# Editing a minibinder against a Cellvibrio molybdenum cofactor guanylyltransferase

The target was molybdenum cofactor guanylyltransferase from an unclassified Cellvibrio, a member of an enzyme family that attaches a guanine nucleotide to the molybdenum cofactor. The site was an exposed strand, together with the loop and helix leading into it.

Target sequence: MEKAIAVVLAGGRSSRMGGQPKCLCSLGEERIIDSLLSRLTPQVDEILLNIAPDSTLAEDIFRHPTHRPAHISVVKDLYSPFSGPLAGIASSMQYLRVANSAVNWLLSVASDTPFIPTDLYSRFLQATTLHNNHVYVAKHNHQQQYVFALWNISLLPQLDAILRSTKKYRMQDILRLLQAVTVDFSNSEENAFFNVNTPQDLIAAHSISAQYKDPSDLPRYR

Starting binder, 91 residues long: MERITPEEGLEFMKKLYEENPQAAVVHVVILNLGGRSKEEVEKLKEEILEELEKNFEGVTVEEQEDALIIYAPSREVSRKVAKAVLKILER

The two are predicted to dock like this:
């Protein structure tokens, strides 16, 4: 059976809010990254944590670990600064090519999205059996989630060429160029791809997190 | 198996980054045992530490009050450690 591998993209400038990594912000008793990892760890065999060079983010994440044993490998960006999420994806593919040639697929995941679907990887993998393509991108409530994608490792030369180009591309432009197949997650929970970008988003995330406590704590009125 | 404090763990990670300057790769298994009684945490820690000592070489363990950070010398070792730890937790 093919090994399931995901990369958590935490290396870009957009991963910070007020000088602090977004994923370390509190949702009450846990952080955004803790919520993300608790939902991601059961779905995959290995997590690649992509960080900026010289970042202490990995140390901070590890000091407040998840409840399930998480197999994590730390991968630094191998491309110039300001290259966005694609740099983290390509750097992770470079690592996987050297370290594990038996892997065909890499799932990319945003670090600021605490409530990801618990069937994210399996839904993407199912799509690969229905559509023959090299990249698949999530859609939720009519919006593409450009960082949530399943990438065939064979795309590495094309991604590398894009990253060496002097022209800057938005993630949506790259996905369109590669003719990504859309995987529809609209039947997932309403907040499944809620991302935190602002202090107002963090307040909303805290309220959402409270809704996901143990169901036995919820009122049973219908 | 080397056992280290959280302070020693920070220096250990810095050393690993220096040894791999182009693609610093740290292979870990992280485990939070919180939400359990103190007695259950200590029992699980002892079971896990015994498993690591008996069956794995080159592993360094940072002990925290309710957690373990297990540094493996390779990706393959960390994968096997993760499986072994999960079996203990699922007993």
């Amino acid at each position: 059976m093919e090994k399931a591998i995901a990369v958590v993209l935490a290396g870009g400038r957009s991963s910070r809010m007020g000088g602090q990594p977004k994923c370390l912000c509190s949702l009450g008793e846990e952080r955004i990254i803790d919520s993300l990892l608790s939902r991601l760890t059961p779905q995959v065999d290995e997590i690649l944590l992509n960080i900026a060079p010289d970042s202490t983010l990995a140390e901070d994440i590890f000091r407040h670990p998840t409840h399930r044993p998480a197999h994590i490998s730390v991968v630094k960006d191998l491309y110039s600064p300001f290259s966005g999420p694609l740099a983290g994806i390509a750097s992770s593919m470079q690592y996987l090519r050297v370290a594990n040639s038996a892997v065909n697929w890499l799932l990319s995941v945003a670090s600021d999205t605490p409530f990801i679907p618990t069937d994210l990887y399996s839904r993407f993998l199912q799509a690969t059996t229905l559509h023959n393509n090299h990249v698949y991108v999530a859609k939720h409530n009519h919006q593409q989630q450009y960082v949530f994608a399943l990438w065939n490792i064979s795309l590495l030369p094309q991604l590398d060429a894009i990253l060496r180009s002097t022209k800057k591309y938005r993630m949506q432009d790259i996905l369109r160029l590669l003719q990504a197949v859309t995987v529809d997650f609209s039947n997932s929970e309403e907040n499944a791809f809620f991302n935190v970008n602002t202090p107002q988003d963090l307040i909303a995330a805290h309220s959402i997190s409270a809704q996901y406590k143990d169901p036995s704590d919820l009122p049973r009125y219908r | 198996m080397e056992r280290i404090t959280p302070e020693e763990g920070l220096e250990f990670m810095k050393k690993l980054y220096e040894e791999n300057p182009q693609a610093a790769v740290v292979h870990v298994v992280i485990l939070n045992l919180g939400g359990r009684s103190k007695e259950e945490v200590e029992k699980l820690k002892e079971e896990i530490l015994e498993e690591l000592e008996k069956n794995f070489e080159g592993v360094t363990v940072e002990e925290q009050e309710d957690a373990l950070i297990i540094y493996a010398p390779s990706r393959e070792v960390s994968r096997k450690v993760a499986k072994a730890v999960l079996k203990i937790l699922e007993r």

All structures and binding effects described here were computed, and it would take experiments to confirm them.

In the starting model, the binder's second strand lay alongside the target's strand, with binder V26, V28 and I30 making backbone hydrogen bonds to target V74, I72 and A70. The binder's first helix covered target E59, F62 and R63, while its third helix ran past target E46, H71 and P69. Each variant was made from, and compared with, the best design at that point, called the parent sequence.

## V29D

V29D put an aspartate in the binder's second strand, and the variant ranked far worse. The valine had only grazed target P69 and A70, yet without it the binder could not be placed reliably. Such light contact does not explain the drop, so valine's shape may have mattered to the strand itself.

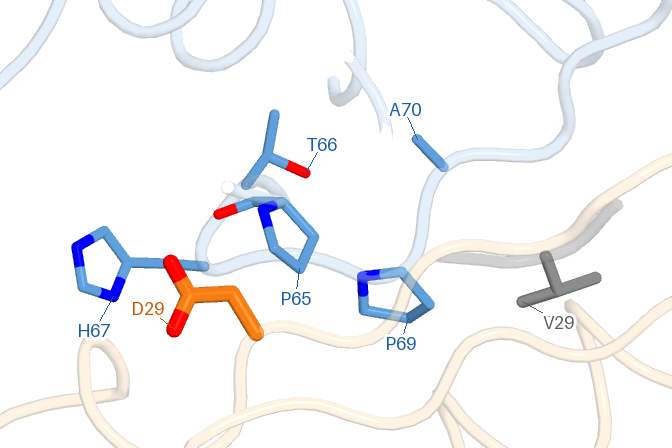
V29D laid onto the parent's pose near target P65, T66, H67, P69 and A70, with the old side chain gray, the new one orange and target residues blue. The close-ups each come from a single predicted structure, whose polar contacts are dashed; the discussion ignores those that don't recur across predictions.

## I30A

Trimming the next strand residue with I30A left the ranking about level, and the edit was not kept. Isoleucine had rested against target F62, P65, A70 and I72 and made a backbone hydrogen bond to A70. Alanine retained only the P65 contact, which suggests that isoleucine contributed less than its central location implied.

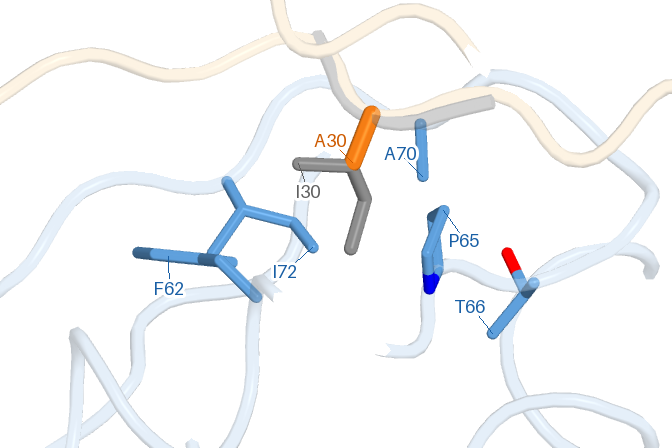
I30A beside target F62, P65, A70 and I72.

## A24F

A24F, in the loop before the binder's second strand, gave a poorer predicted binder. Alanine had sat against target K76, while the phenylalanine variant had no dependable placement. The large ring may have been hard to accommodate where the two chains came together.

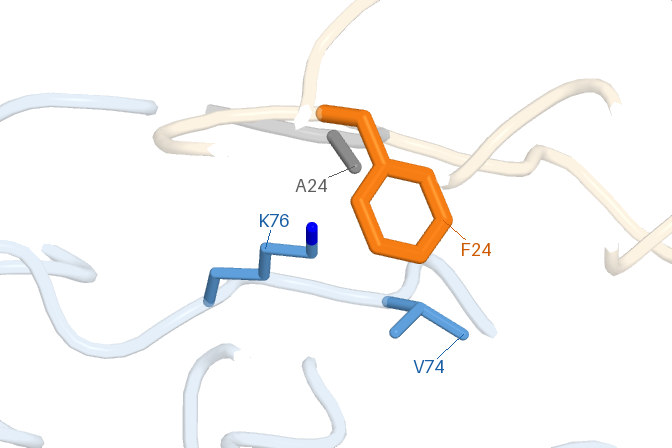
A24F with target V74 and K76.

## V29I

With V29I in its second strand, the binder ranked worse. Isoleucine is hydrophobic and branched like valine, and just one carbon larger, but the model no longer settled on a trustworthy pose. Valine's faint contact with target P69 and A70 offered no clear explanation for this sensitivity.

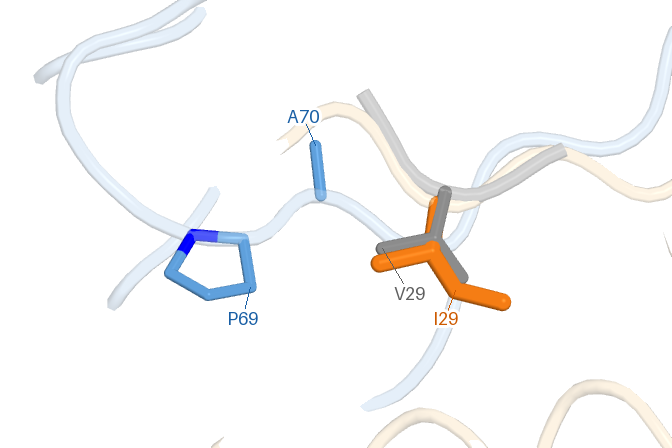
V29I near target P69 and A70.

## I30M

I30M, also in the second strand, made a better predicted binder and became the parent sequence. Methionine still lay against target F62, P65 and I72 and preserved the backbone bond to A70. Nearby, binder I69 gained contact with target P65, while binder V28 lost its side-chain contact with target I72. Since alanine had matched isoleucine, the benefit may have come from how a flexible, unbranched chain fitted this hydrophobic patch, more than from bulk.

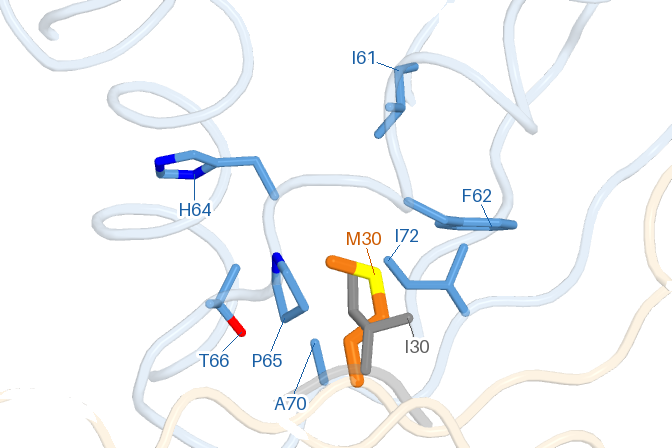
I30M among target residues including F62, P65, A70 and I72.

## V85R

Placing arginine in the binder's third helix with V85R produced a far poorer predicted binder. Valine had leaned on the nonpolar ring of target P69, and the variant yielded no reliable complex. A long, charged side chain was probably a poor substitute in that compact hydrophobic contact.

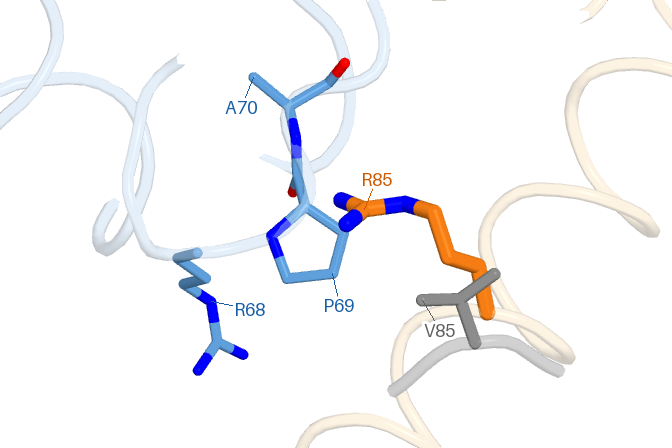
V85R laid onto the parent's pose, with target R68, P69 and A70.

## K14H

The first-helix edit K14H ranked about the same as the parent sequence. Lysine had scarcely reached target E59, whereas histidine lay against it and formed a hydrogen bond, and binder Y17 met E59 too. A polar bond at the surface may simply replace one with water, which could explain the lack of gain. Lysine stayed.

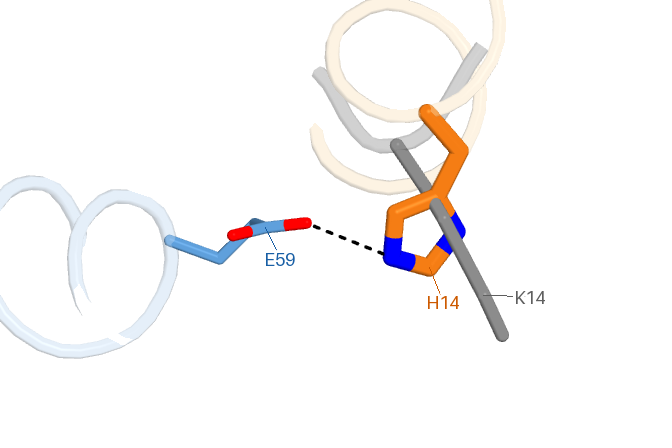
K14H next to target E59.

## A23L

A23L, in the loop ahead of the binder's second strand, made little difference to the ranking and was left behind. Alanine had skimmed target V74, K76 and L78, while leucine made fuller contact with target L78 and Y95. Elsewhere, binder E47, I88 and E90 picked up contacts with Y221 or R222 at the target's tail. Why the larger interface brought no benefit was unclear.

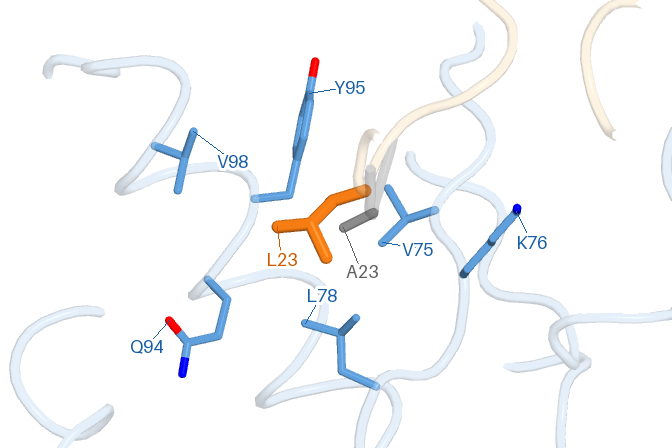
A23L with target residues including K76, L78 and Y95.

## V25H/R79A

V25H/R79A changed that same loop and the third helix together, and the variant ranked far better. Binder V25 had made a backbone hydrogen bond with target V74, and histidine instead lay against target Y95. Binder R79 had touched target K3 and H71, holding its positive charge near that of K3, while alanine hardly reached either. Binder L44 and E47 also engaged target R222, the latter through a salt bridge, and binder Q64 met target P65.

Relief of charge repulsion was a plausible contributor, but the pair could not show which edit mattered. Both entered the parent sequence.

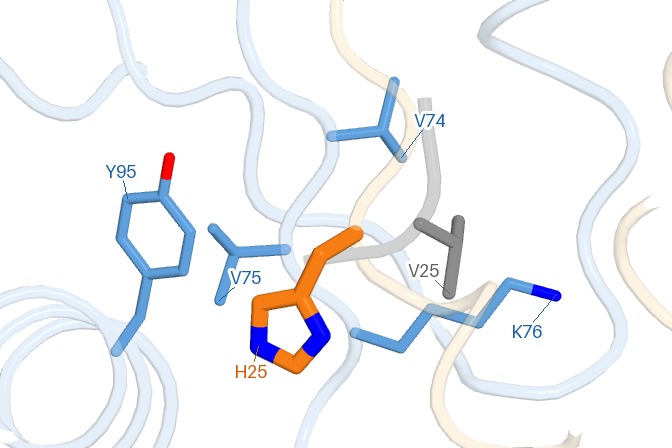
V25H with target V74, V75, K76 and Y95.

## L86A

Shortening a third-helix side chain with L86A gave a poorer predicted binder. Leucine had spanned target P69 and Y221, whereas alanine only brushed P69. Binder M30 also lost side-chain contact with target A70, and binder R36 lost its hydrogen bond to the backbone of target R222. Leucine's nonpolar reach probably helped hold the target's loop and tail against the binder.

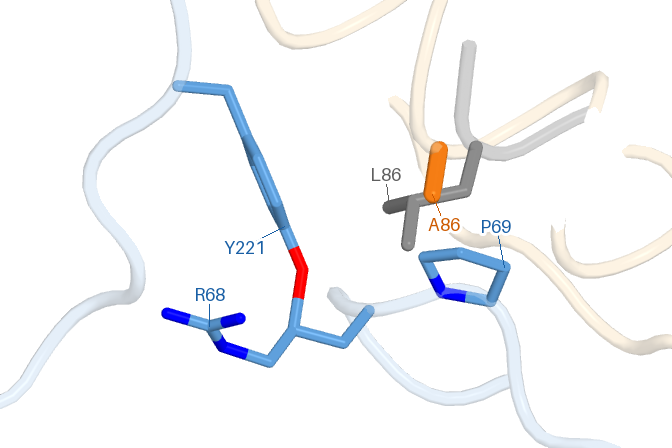
L86A beside target R68, P69 and Y221.

## V29Y

The second-strand variant V29Y ranked far worse. Valine's slight contact with target P69 and A70 again gave way to an uncertain placement. With charged, slightly larger and aromatic replacements all ranking lower, a reasonable inference was that valine's compact shape helped position the strand for pairing.

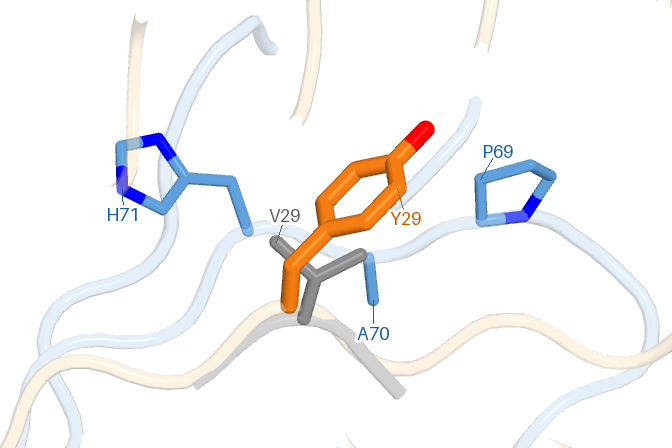
V29Y near target P69, A70 and H71.

## H25S

H25S, in the binder's loop, was about as good a predicted binder as the parent sequence, which kept its histidine. Serine gave up the contact with target Y95 and only grazed target V74. The histidine ring therefore seemed dispensable. That pointed toward R79A as the source of the earlier gain, although the removal of binder V25 could also have mattered.

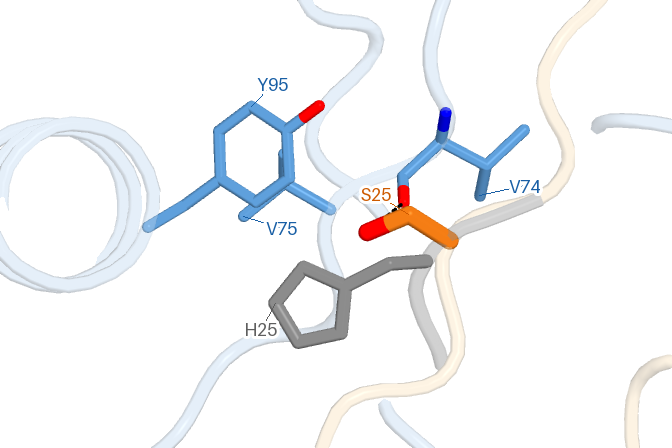
H25S with target V74, V75 and Y95.

## V28Y

V28Y, in the middle of the binder's second strand, made a far poorer predicted binder. Tyrosine kept valine's contact with target F62 and its backbone bond to target I72, and even added side-chain contact with I72. These contacts did not account for the result, though a large, polar-tipped ring may have strained a space suited to valine.

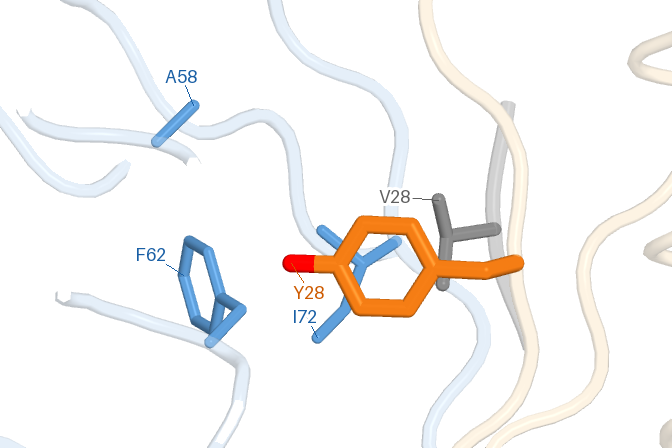
V28Y beside target A58, F62 and I72.

## A67F/A79H

Enlarging alanines in the binder's fourth strand and third helix, A67F/A79H ranked far worse. Binder F67 kept alanine's contact with target P65 and also reached target R63, while binder H79 pressed against target K3 and H71, which alanine had hardly touched. Meanwhile, binder R36 and L44 lost interactions with target R222, and binder M30 lost side-chain contact with target A70. Added bulk at either position could have been responsible.

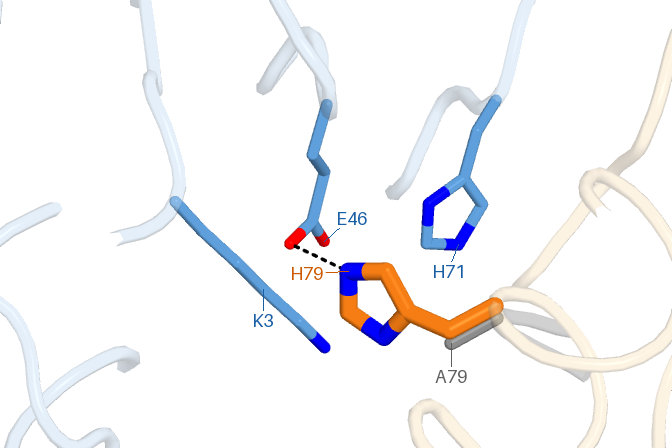
A79H with target K3, E46 and H71.

## A82F

A82F, in the third helix, gave a far better predicted binder and was carried forward. Alanine had contacted only target H71, but the phenylalanine ring spread across target D45, P69, A70 and H71. Binder Q64 gained a hydrogen bond to the backbone of target R63, while binder M30 and N32 eased away from target I72 and T66, respectively. The ring probably filled unused space beside the paired strands, burying enough surface to outweigh those losses.

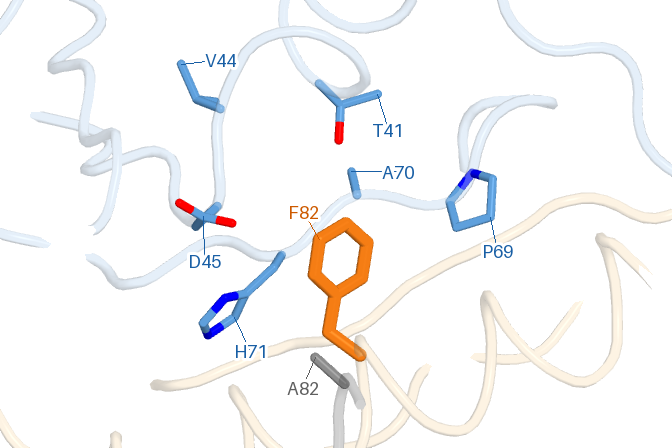
A82F among target residues including D45, P69, A70 and H71.

## L31H

After L31H in the second strand, the design ranked far worse. Leucine had rested on target P69, but histidine lay against target P65, T66 and H67, and the binder shifted. Binder V26 lost both its backbone bond and its side-chain contact with target V74, and binder P6 lost its bond to target R63. The nonpolar contact at P69 may have helped keep the strands aligned.

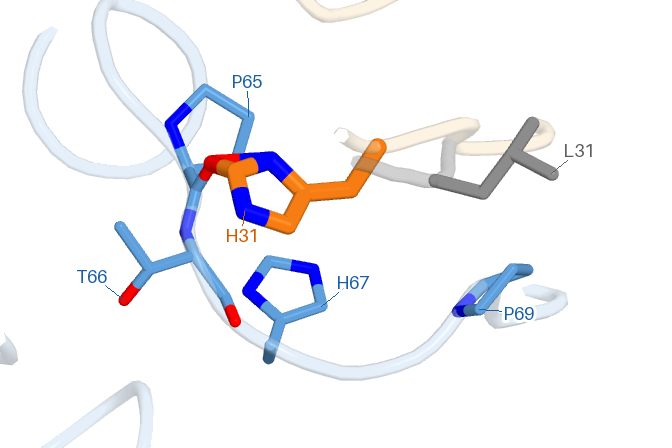
L31H with target P65, T66, H67 and P69.

## A67F

On its own, the fourth-strand edit A67F produced a far poorer predicted binder. Both side chains touched target P65, and binder V28 and M30 gained contact with target I72. However, binder P6 and Q64 lost their hydrogen bonds to target R63, and Q64 also left target P65, as though the ring had wedged this edge open. A67F may thus have been enough to lower the earlier pair, leaving the effect of A79H unknown.

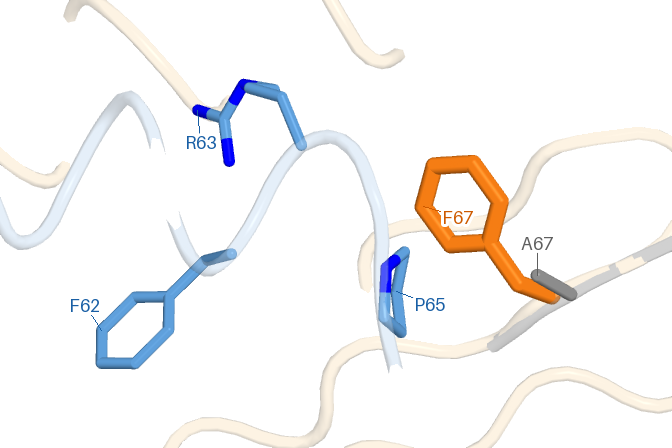
A67F beside target F62, R63 and P65.

## L68M

L68M, one step along the binder's fourth strand, left the ranking essentially unchanged and was not adopted. Leucine and methionine each made only marginal contact with target P65, consistent with a mild hydrophobic swap outside the main interface.

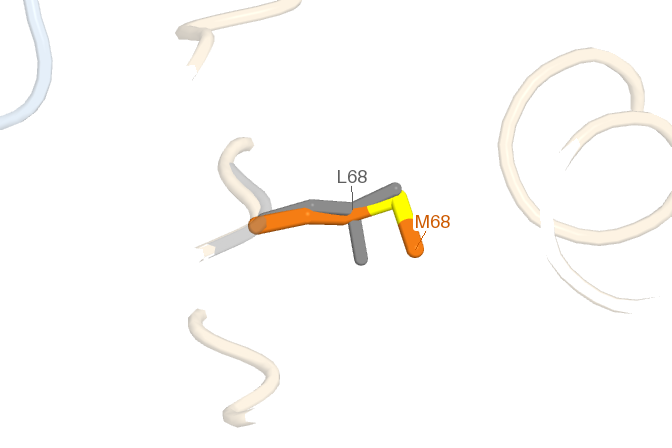
L68M, with no target residue close enough to be drawn.

## The final design

The best design overall carried V25H/I30M/R79A/A82F. It was a far better predicted binder than the starting design, and its interface was modelled with confidence.

Final sequence: MERITPEEGLEFMKKLYEENPQAAHVHVVMLNLGGRSKEEVEKLKEEILEELEKNFEGVTVEEQEDALIIYAPSREVSAKVFKAVLKILER

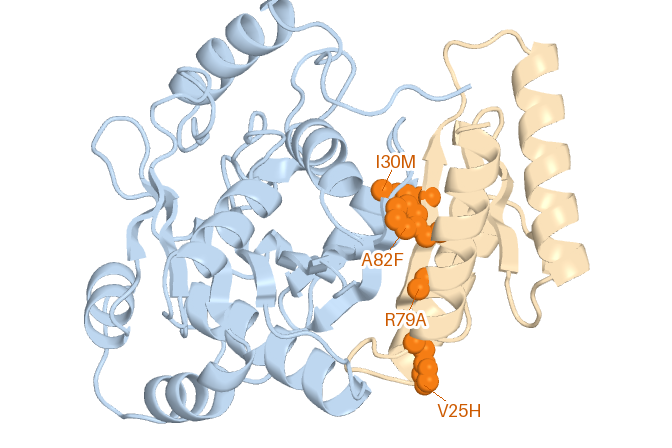
The final complex, with the target pale blue, the binder pale orange and the side chains that differ from the start as orange spheres.

## What this target wants from a binder

The predictions favored a binder strand paired with the target's, with binder positions 26, 28, 30 and 32 bonding to the backbone of target V74, I72, A70 and T66. Along that binder strand, they preferred compact valines at 28 and 29, methionine at 30 against target F62 and P65, and leucine at 31 against target P69.

Target P69 was best surrounded by nonpolar side chains, including binder V85, L86 and an aromatic ring at 82 that also covered target D45 and H71. Alanine was favored at binder position 67, beside target P65. It also appeared suitable at 79, near the positive charge of target K3, although that edit was never tested alone.

On the binder, the changes to avoid were large rings at 24, 28 and 67, any of the tested replacements at 29, histidine at 31, arginine at 85 and a shortened side chain at 86. Extra contacts from binder positions 14, 23 and 25 made little difference to predicted binding, which appeared to depend more on a close fit around the paired strands and target P69.